Mutating an antibody against a DUF4440 protein

Our target is a DUF4440 domain-containing protein from the fungal order Hypocreales. Its sequence is: MGEPKKGTILARNKEGTLEASALLWRALTSDKPETFRKYVTKDAVLAEPDRRVYSPKTEPTLDEYIEDDYEPWTAYKIHGEPEFVEIDMMASALTYRVTAWKLKGGEMVATEGWCSSVFRQGPGGDWRCCCHHMAKI

The site spans several strands and neighbouring helices and loops. It offers hydrophobic side chains at Trp101 and Met108, and charges at Lys77, Glu107 and Glu112.

We start from this antibody Fv: VH: EVKLEESGGGLVQPGGSMKLSCAASGFTDPPSVTDWVRQSPEKGLEWVAEIISPSFDSATNYAESVKGRFTISRDDSRSVVYLQMNNLKPEDTGIYYCTGVLFFYWGQGTTLTVSS VL: DIVLTQSPASLAVSLGQRATISCRASESLIQSIGPTINWFQQKAGQPPKFLIYATSRLASGVPARFSGSGSGTDFSLIIHPVEEDDTAVYFCQQSSNDSPTFGGGTKLEIK

Modelled complex:
Amino acid sequence: MGEPKKGTILARNKEGTLEASALLWRALTSDKPETFRKYVTKDAVLAEPDRRVYSPKTEPTLDEYIEDDYEPWTAYKIHGEPEFVEIDMMASALTYRVTAWKLKGGEMVATEGWCSSVFRQGPGGDWRCCCHHMAKI
Amino acid sequence: EVKLEESGGGLVQPGGSMKLSCAASGFTDPPSVTDWVRQSPEKGLEWVAEIISPSFDSATNYAESVKGRFTISRDDSRSVVYLQMNNLKPEDTGIYYCTGVLFFYWGQGTTLTVSS
Amino acid sequence: DIVLTQSPASLAVSLGQRATISCRASESLIQSIGPTINWFQQKAGQPPKFLIYATSRLASGVPARFSGSGSGTDFSLIIHPVEEDDTAVYFCQQSSNDSPTFGGGTKLEIK
Repeated sequence: MGEPKKGTILARNKEGTLEASALLWRALTSDKPETFRKYVTKDAVLAEPDRRVYSPKTEPTLDEYIEDDYEPWTAYKIHGEPEFVEIDMMASALTYRVTAWKLKGGEMVATEGWCSSVFRQGPGGDWRCCCHHMAKI
Repeated sequence: EVKLEESGGGLVQPGGSMKLSCAASGFTDPPSVTDWVRQSPEKGLEWVAEIISPSFDSATNYAESVKGRFTISRDDSRSVVYLQMNNLKPEDTGIYYCTGVLFFYWGQGTTLTVSS
Repeated sequence: DIVLTQSPASLAVSLGQRATISCRASESLIQSIGPTINWFQQKAGQPPKFLIYATSRLASGVPARFSGSGSGTDFSLIIHPVEEDDTAVYFCQQSSNDSPTFGGGTKLEIK
């Protein structure tokens, strides 16, 4: 009697989700808007530590914000192992603690917070972020 | 203008103890992450320990080679991070650097020699 | 732990030429969450100095003749044109969850 396929699919989906989270943070630390578009879905919602929310329906839209006003993080550190939730076979979430820094006036300025990131699997099997919330402590 | 300054290194016998200090100055707030990194000719640069801010319960992590022997701690009222080193071995010999904010800031280093 | 293997161990380059330093990471795909490769410069008698972060982004005050690139497990530091002040040992470094590691270093000498 072989082992159920669910365990194999779940493990692969967790790996894909963790990879997508790393790619999301590559986008959040990049000064190139095309990096963001590559790893985040078109319909995504971004909630920033200052409590502003950006989506295709907001003013400015998420795309306008990323093009015009977004200031990338210089560095980040995720504390411990993220909590993984399988929503279904093609949707997942991570919740984790983070410190992120921006270089301002020669000094690294920290923001400490909690993140929730939600991911969907696309047709090619790649996972992309569709919701990211960083709540400042 | 930000600065990290190590102190407390020196000569110690195997099995002995030593406490290193790292004083932070010029920072608006104490560094949210502090790491100790050591350097020797045999092993190069080797991460030793880290401590993060009280917002995350001042959590600590250690390299396997020092687990159980070394303790990192912080005193934010003095802007100092400590490394207590017990049961020292010759392989602990090296220059110990205090680093802050994911290795963005480095002190000058303090030398530890463990020798009979 | 992720092992970073640098090559070459030492390199002698004429003034004005190109120096290329390689760093290869040993990380298993299952355990990788996308390590960030940083580069440090260490001159004799000094602590390491932050040079490049996030694979390709220059630290403040680092001249544009330094560049970094790479993906997957293969990363490079390029110095072009090489100047006399570039004599140093160069280290790659990665941070993943709880076990940061450094490469063995590459000594650059100017002829």

Numbering is sequential along each chain. Antibody residues are labelled heavy-chain or light-chain, and unlabelled numbered residues belong to the target. Nothing here is measured: all structures and outcomes are computed predictions.

Trial 1 combines heavy-chain V101N with light-chain I33R and G34S, and predicted binding is stronger. The asparagine keeps valine's packing against Trp101 and Met108 and adds a hydrogen bond to Trp101. Where isoleucine only grazed Ala22, arginine lies against Ile78 and hydrogen-bonds to Tyr76 and the Gly80 backbone. The serine just reaches Tyr76. Either chain could be responsible, and all three mutations enter the working design.

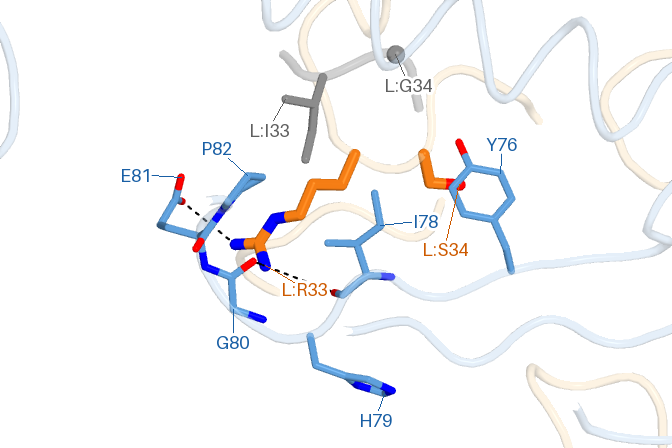
Light-chain I33R and G34S near target Tyr76, Ile78 and Gly80, with old side chains gray (overlaid on the new pose), new ones orange and target residues blue. Throughout, dashed lines are the polar contacts of just the one model drawn; the text counts only contacts that most of the models share.

Trial 2 makes heavy-chain V33L, I52R and N101V, and predicted binding is far weaker. The original residues contact Trp101, His79 and Met108, but the mutant cannot be placed reliably, so contacts cannot explain the result. The working design stands.

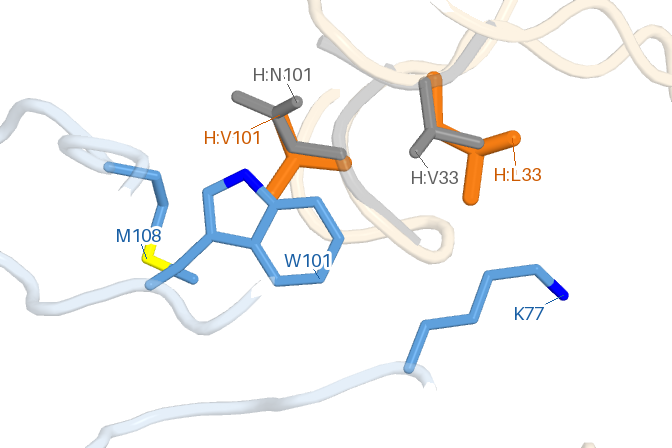
Heavy-chain N101V and V33L with target Lys77, Trp101 and Met108.

In trial 3, heavy-chain F27S with light-chain R33Q and R57K is predicted to be harmless. Glutamine preserves the Tyr76 and Ile78 contacts, and the phenylalanine hardly touched the target. The arginines' bonds to the Gly80 and Thr29 backbones disappear, so they may be dispensable, or offset by new contacts from heavy-chain Ser32. Nothing carries forward.

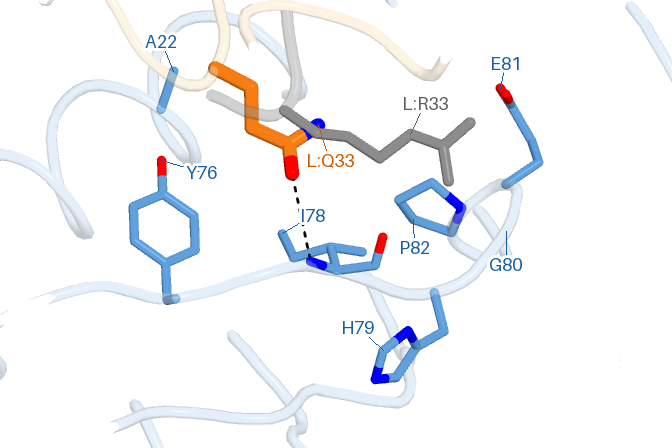
Light-chain R33Q beside target Tyr76, Ile78 and Gly80.

Trial 4, heavy-chain S53G and Y105G, is predicted to be harmful. Serine's hydrogen bond to Glu112 goes, as do tyrosine's packing and hydrogen bond at Met108. Glycine has no side chain to replace them and may also loosen the loops. Both mutations are dropped.

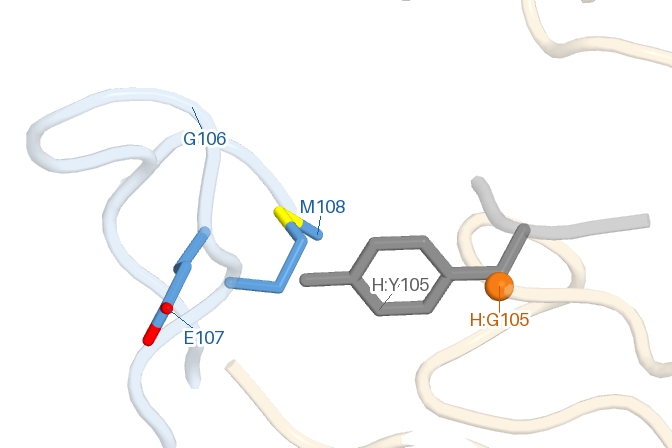
Heavy-chain Y105G near target Gly106, Glu107 and Met108.

With heavy-chain F27K and F104N plus light-chain Y53S, trial 5 gives weaker predicted binding. Lysine gains a salt bridge to Glu107 and asparagine still meets Met108, but serine loses most of tyrosine's contact with Thr74. Removing two aromatic rings may cost more than the bridge repays, and we keep the working design.

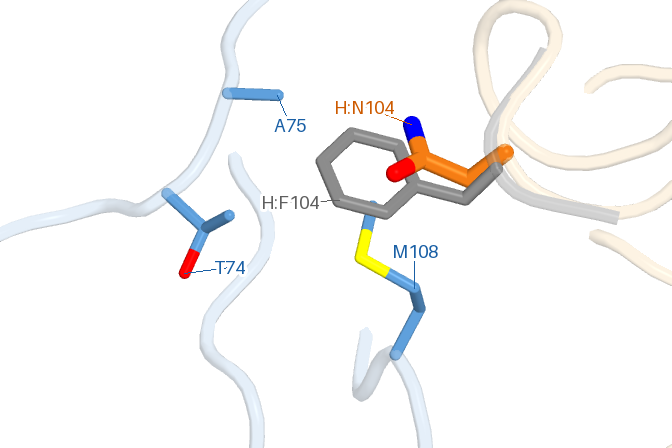
Heavy-chain F104N with target Thr74, Ala75 and Met108.

Trial 6 joins heavy-chain S55P to light-chain S34T and R57K, and predicted binding weakens. Proline lacks the hydroxyl that bonded to Glu112, while lysine gives up arginine's bond to the Thr29 backbone. Threonine gains packing against Tyr76. Since R57K was tolerated in trial 3, proline is a likelier culprit. None is kept.

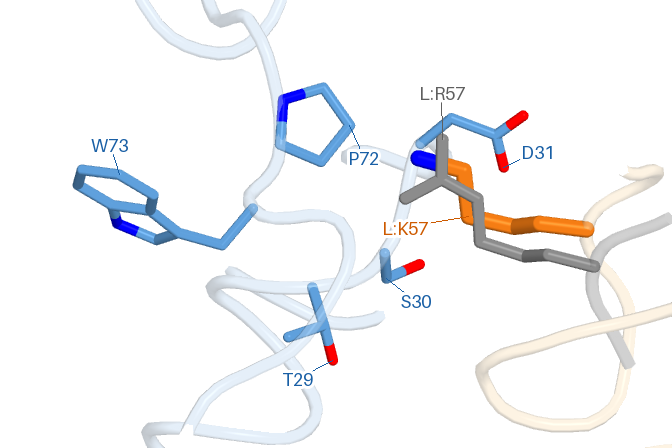
Light-chain R57K near target Thr29, Asp31 and Pro72.

Heavy-chain V33L and S55K, in trial 7, are predicted to be helpful. Leucine rests against Trp101 as valine did. Lysine turns serine's hydrogen bond with Glu112 into a salt bridge and also reaches Ile137, so its charged tip and long hydrocarbon stem seem well matched to this mixed patch. Both join the working design, and their effects cannot be separated.

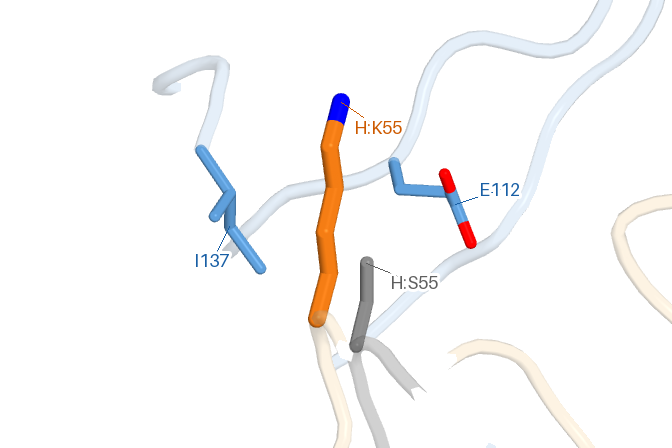
Heavy-chain S55K beside target Glu112 and Ile137.

Trial 8 introduces heavy-chain K55V and N101V, and predicted binding is weaker. Both valines preserve the packing, but the Glu112 salt bridge and the hydrogen bonds to Trp101 and the Met108 backbone vanish. Hydrophobic contact alone appears to be a poor substitute, and the pair is discarded.

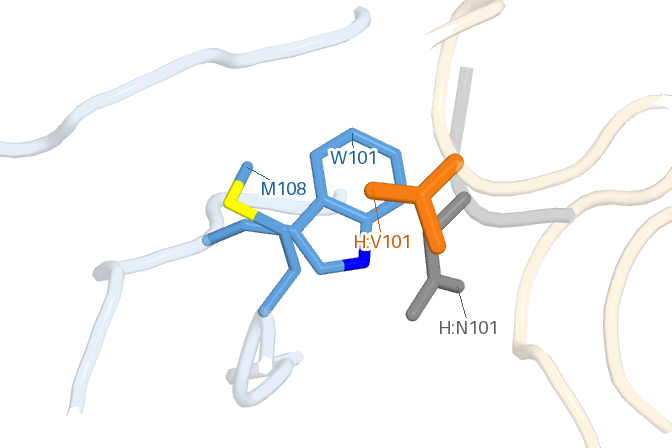
Heavy-chain N101V with target Trp101 and Met108.

Trial 9, heavy-chain L33F and E50G, is predicted to be very harmful. Phenylalanine spreads beyond Trp101 onto Lys77, His79 and Thr99, yet glycine removes the salt bridge to Lys77, and heavy-chain Ser32 loses its bond to Trp101. The missing charge, crowding by the ring, or both could be responsible. Neither mutation stays.

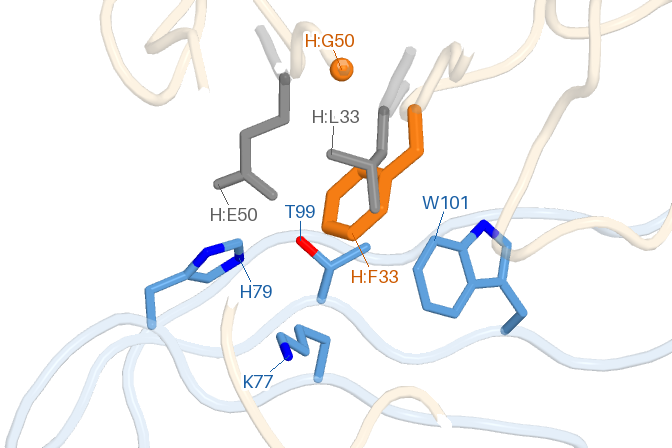
Heavy-chain L33F and E50G among target Lys77, His79, Thr99 and Trp101.

In trial 10, light-chain Y53N and S60I leave predicted binding about the same. Asparagine trades tyrosine's packing against Thr74 for a hydrogen bond to its backbone, and isoleucine settles against Leu103, which serine only brushed. This looks like an even exchange, and the working design is unchanged.

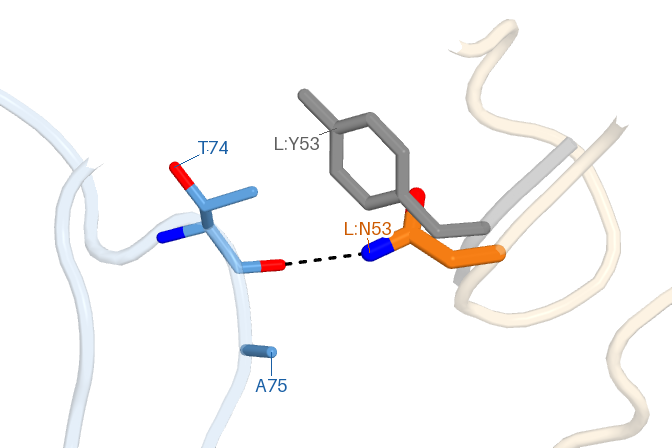
Light-chain Y53N beside target Thr74 and Ala75.

Trial 11 brings heavy-chain F104H and Y105D with light-chain S32W, and predicted binding is weaker. Histidine holds Met108 but lets go of Leu103. Aspartate loses tyrosine's grip on Met108, echoing trial 4, and tryptophan, for all its bulk, only skims Ala22. We set these aside.

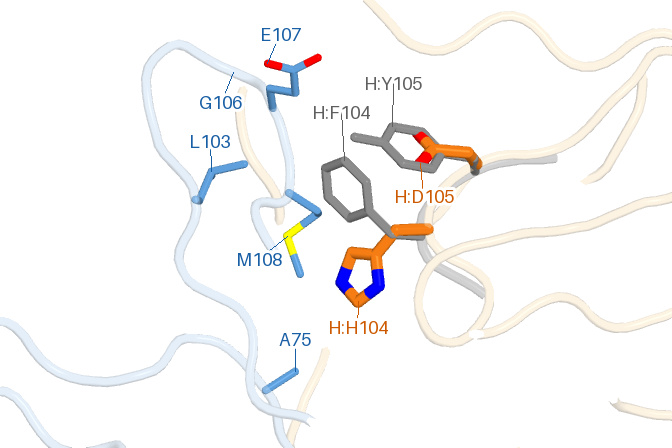
Heavy-chain F104H and Y105D near target Leu103, Glu107 and Met108.

Heavy-chain D29E, E50Q and N101K make up trial 12, which is predicted to be harmful. Glutamate reproduces aspartate's bonds, but neutral glutamine cannot form the Lys77 salt bridge. Lysine gains a bridge to Glu107 while giving up asparagine's bond to Trp101. The new charge pair apparently fails to cover those losses, so the set is dropped.

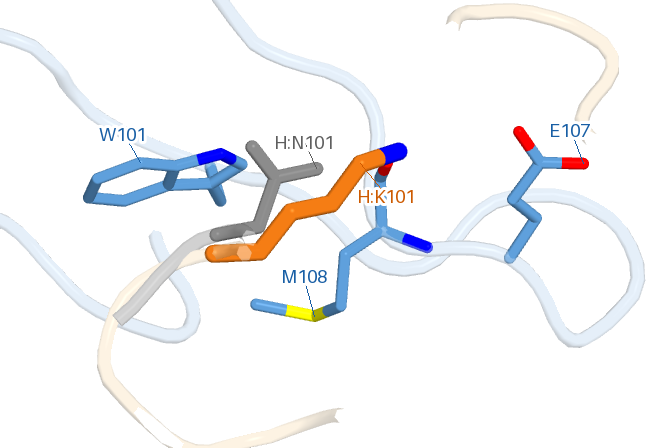
Heavy-chain N101K with target Trp101, Glu107 and Met108.

Trial 13 makes heavy-chain S32Y, N101I and L102V, and predicted binding is much weaker. Tyrosine and isoleucine both pack against the target, but each removes a hydrogen bond to Trp101. Valine, shorter than leucine, no longer reaches Lys77. Backbone bonds from the first heavy-chain loop to Glu107 also go, suggesting that the loop shifts. Nothing is retained.

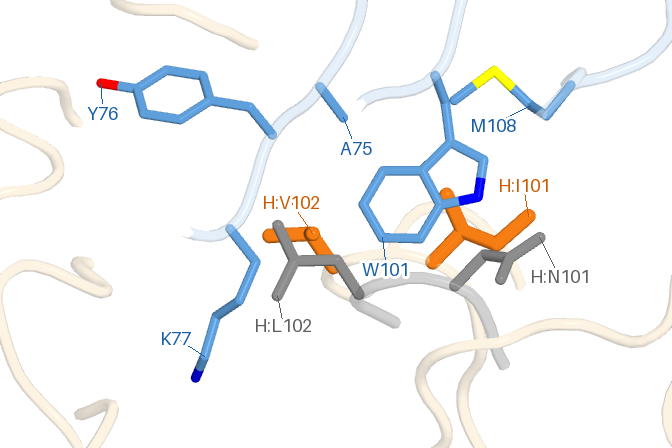
Heavy-chain L102V and N101I near target Lys77, Trp101 and Met108.

In trial 14, heavy-chain F27Y and N101F with light-chain S34T are predicted to be very harmful. Tyrosine and threonine make only glancing contact, like their predecessors. Suspicion therefore falls on the new phenylalanine, which loses both of asparagine's hydrogen bonds and even its packing against Trp101, perhaps because the ring is too large. The working design stands.

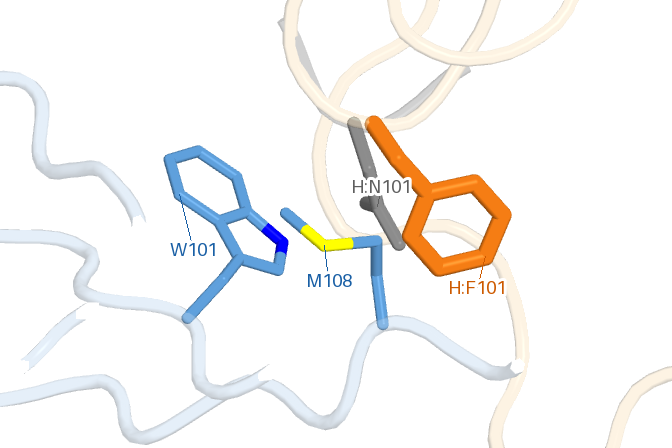
Heavy-chain N101F beside target Trp101 and Met108.

Trial 15 combines heavy-chain P54K with light-chain Q31G and P35N, and predicted binding is stronger. The heavy-chain position makes no stable contact either way, and glycine gives up packing against Glu15 and Glu19. But where the light-chain proline leaned on Ala22, asparagine bonds to the Thr74 and Tyr76 backbones. Light-chain residues 32 to 34 also form new backbone bonds with Tyr76 and Ile78. Added flexibility plausibly lets this loop align with the target strand. All three mutations carry forward.

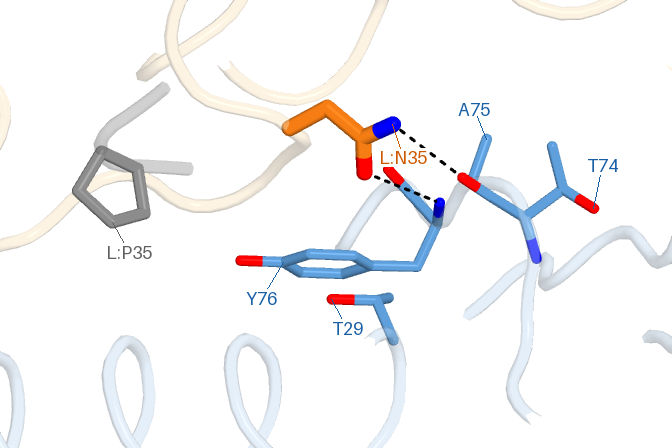
Light-chain P35N near target Thr74, Ala75 and Tyr76, with the old binder overlaid on the new pose.

With heavy-chain S53A and light-chain G31A and S34K, trial 16 gives far weaker predicted binding. The heavy-chain alanine cannot make serine's bond to Glu112. Lysine still bonds to Tyr76, but the light-chain loop loses its own backbone bonds to Tyr76 and Ile78, suggesting that its shape depends on the glycine, the serine or both. These mutations are discarded.

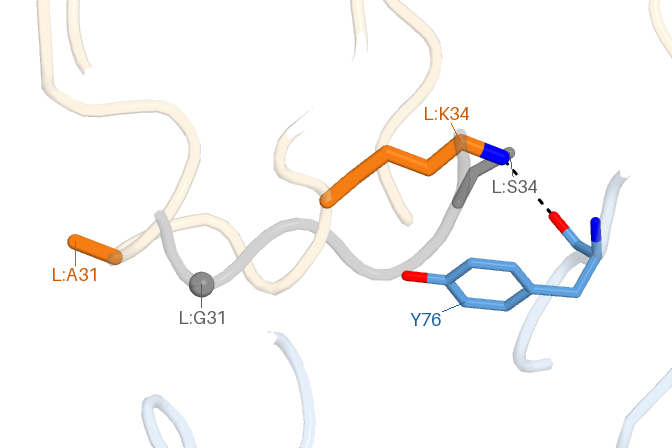
Light-chain S34K and G31A near target Tyr76, with the old binder overlaid on the new pose.

Trial 17 restores starting residues through heavy-chain K54P and light-chain R33I and S34G, and predicted binding is weaker. The heavy-chain position still has no stable contact, while both light-chain positions release the stretch from Tyr76 to Gly80. A new salt bridge from light-chain Asp98 to Lys77 apparently cannot compensate, and we keep the working design.

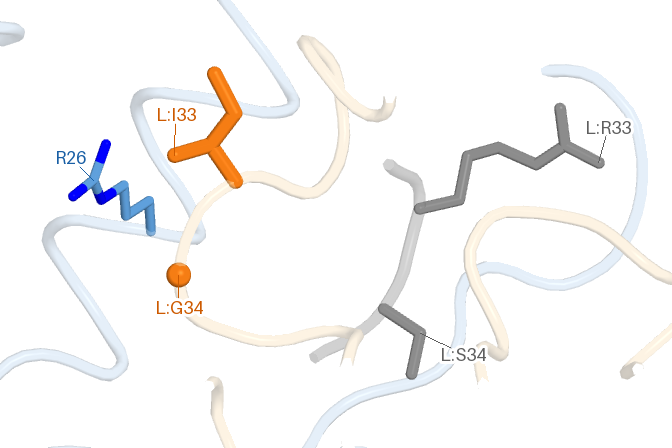
Light-chain R33I and S34G with target Arg26, the old binder overlaid on the new pose.

The best design is therefore the one from trial 15, with far stronger predicted binding than the start. It carries heavy-chain V33L, P54K, S55K and V101N, and light-chain Q31G, I33R, G34S and P35N: VH: EVKLEESGGGLVQPGGSMKLSCAASGFTDPPSLTDWVRQSPEKGLEWVAEIISKKFDSATNYAESVKGRFTISRDDSRSVVYLQMNNLKPEDTGIYYCTGNLFFYWGQGTTLTVSS VL: DIVLTQSPASLAVSLGQRATISCRASESLIGSRSNTINWFQQKAGQPPKFLIYATSRLASGVPARFSGSGSGTDFSLIIHPVEEDDTAVYFCQQSSNDSPTFGGGTKLEIK

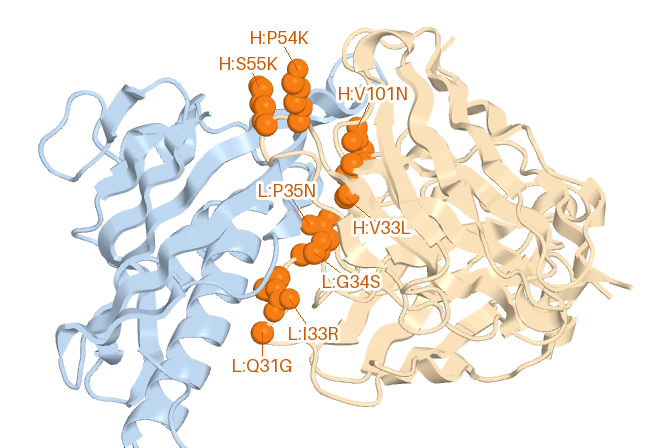
The final complex, with the target pale blue, the binder pale orange and mutated side chains as orange spheres.

So what does this target want? Because the mutations came in groups, single-position preferences are inferences. Around Trp101 and Met108, the predictions favor a compact hydrogen-bonding residue, heavy-chain Asn101, supported by the hydroxyl of heavy-chain Ser32 and packing from heavy-chain Leu33, Leu102, Phe104 and Tyr105. They favor complementary charges too: heavy-chain Glu50 for Lys77, and heavy-chain Lys55 for Glu112, which also takes a hydrogen bond from heavy-chain Ser53. Heavy-chain Phe56 packs broadly nearby but was never varied.

Along Thr74 to Gly80, the predictions favor a pliable, polar loop, with light-chain Gly31, Ser34 and Asn35, and arginine or perhaps glutamine at light-chain position 33. They disfavor replacing heavy-chain Asn101 with anything hydrophobic or long, stripping the aromatic rings from around Met108, and sacrificing established salt bridges or hydrogen bonds for extra packing.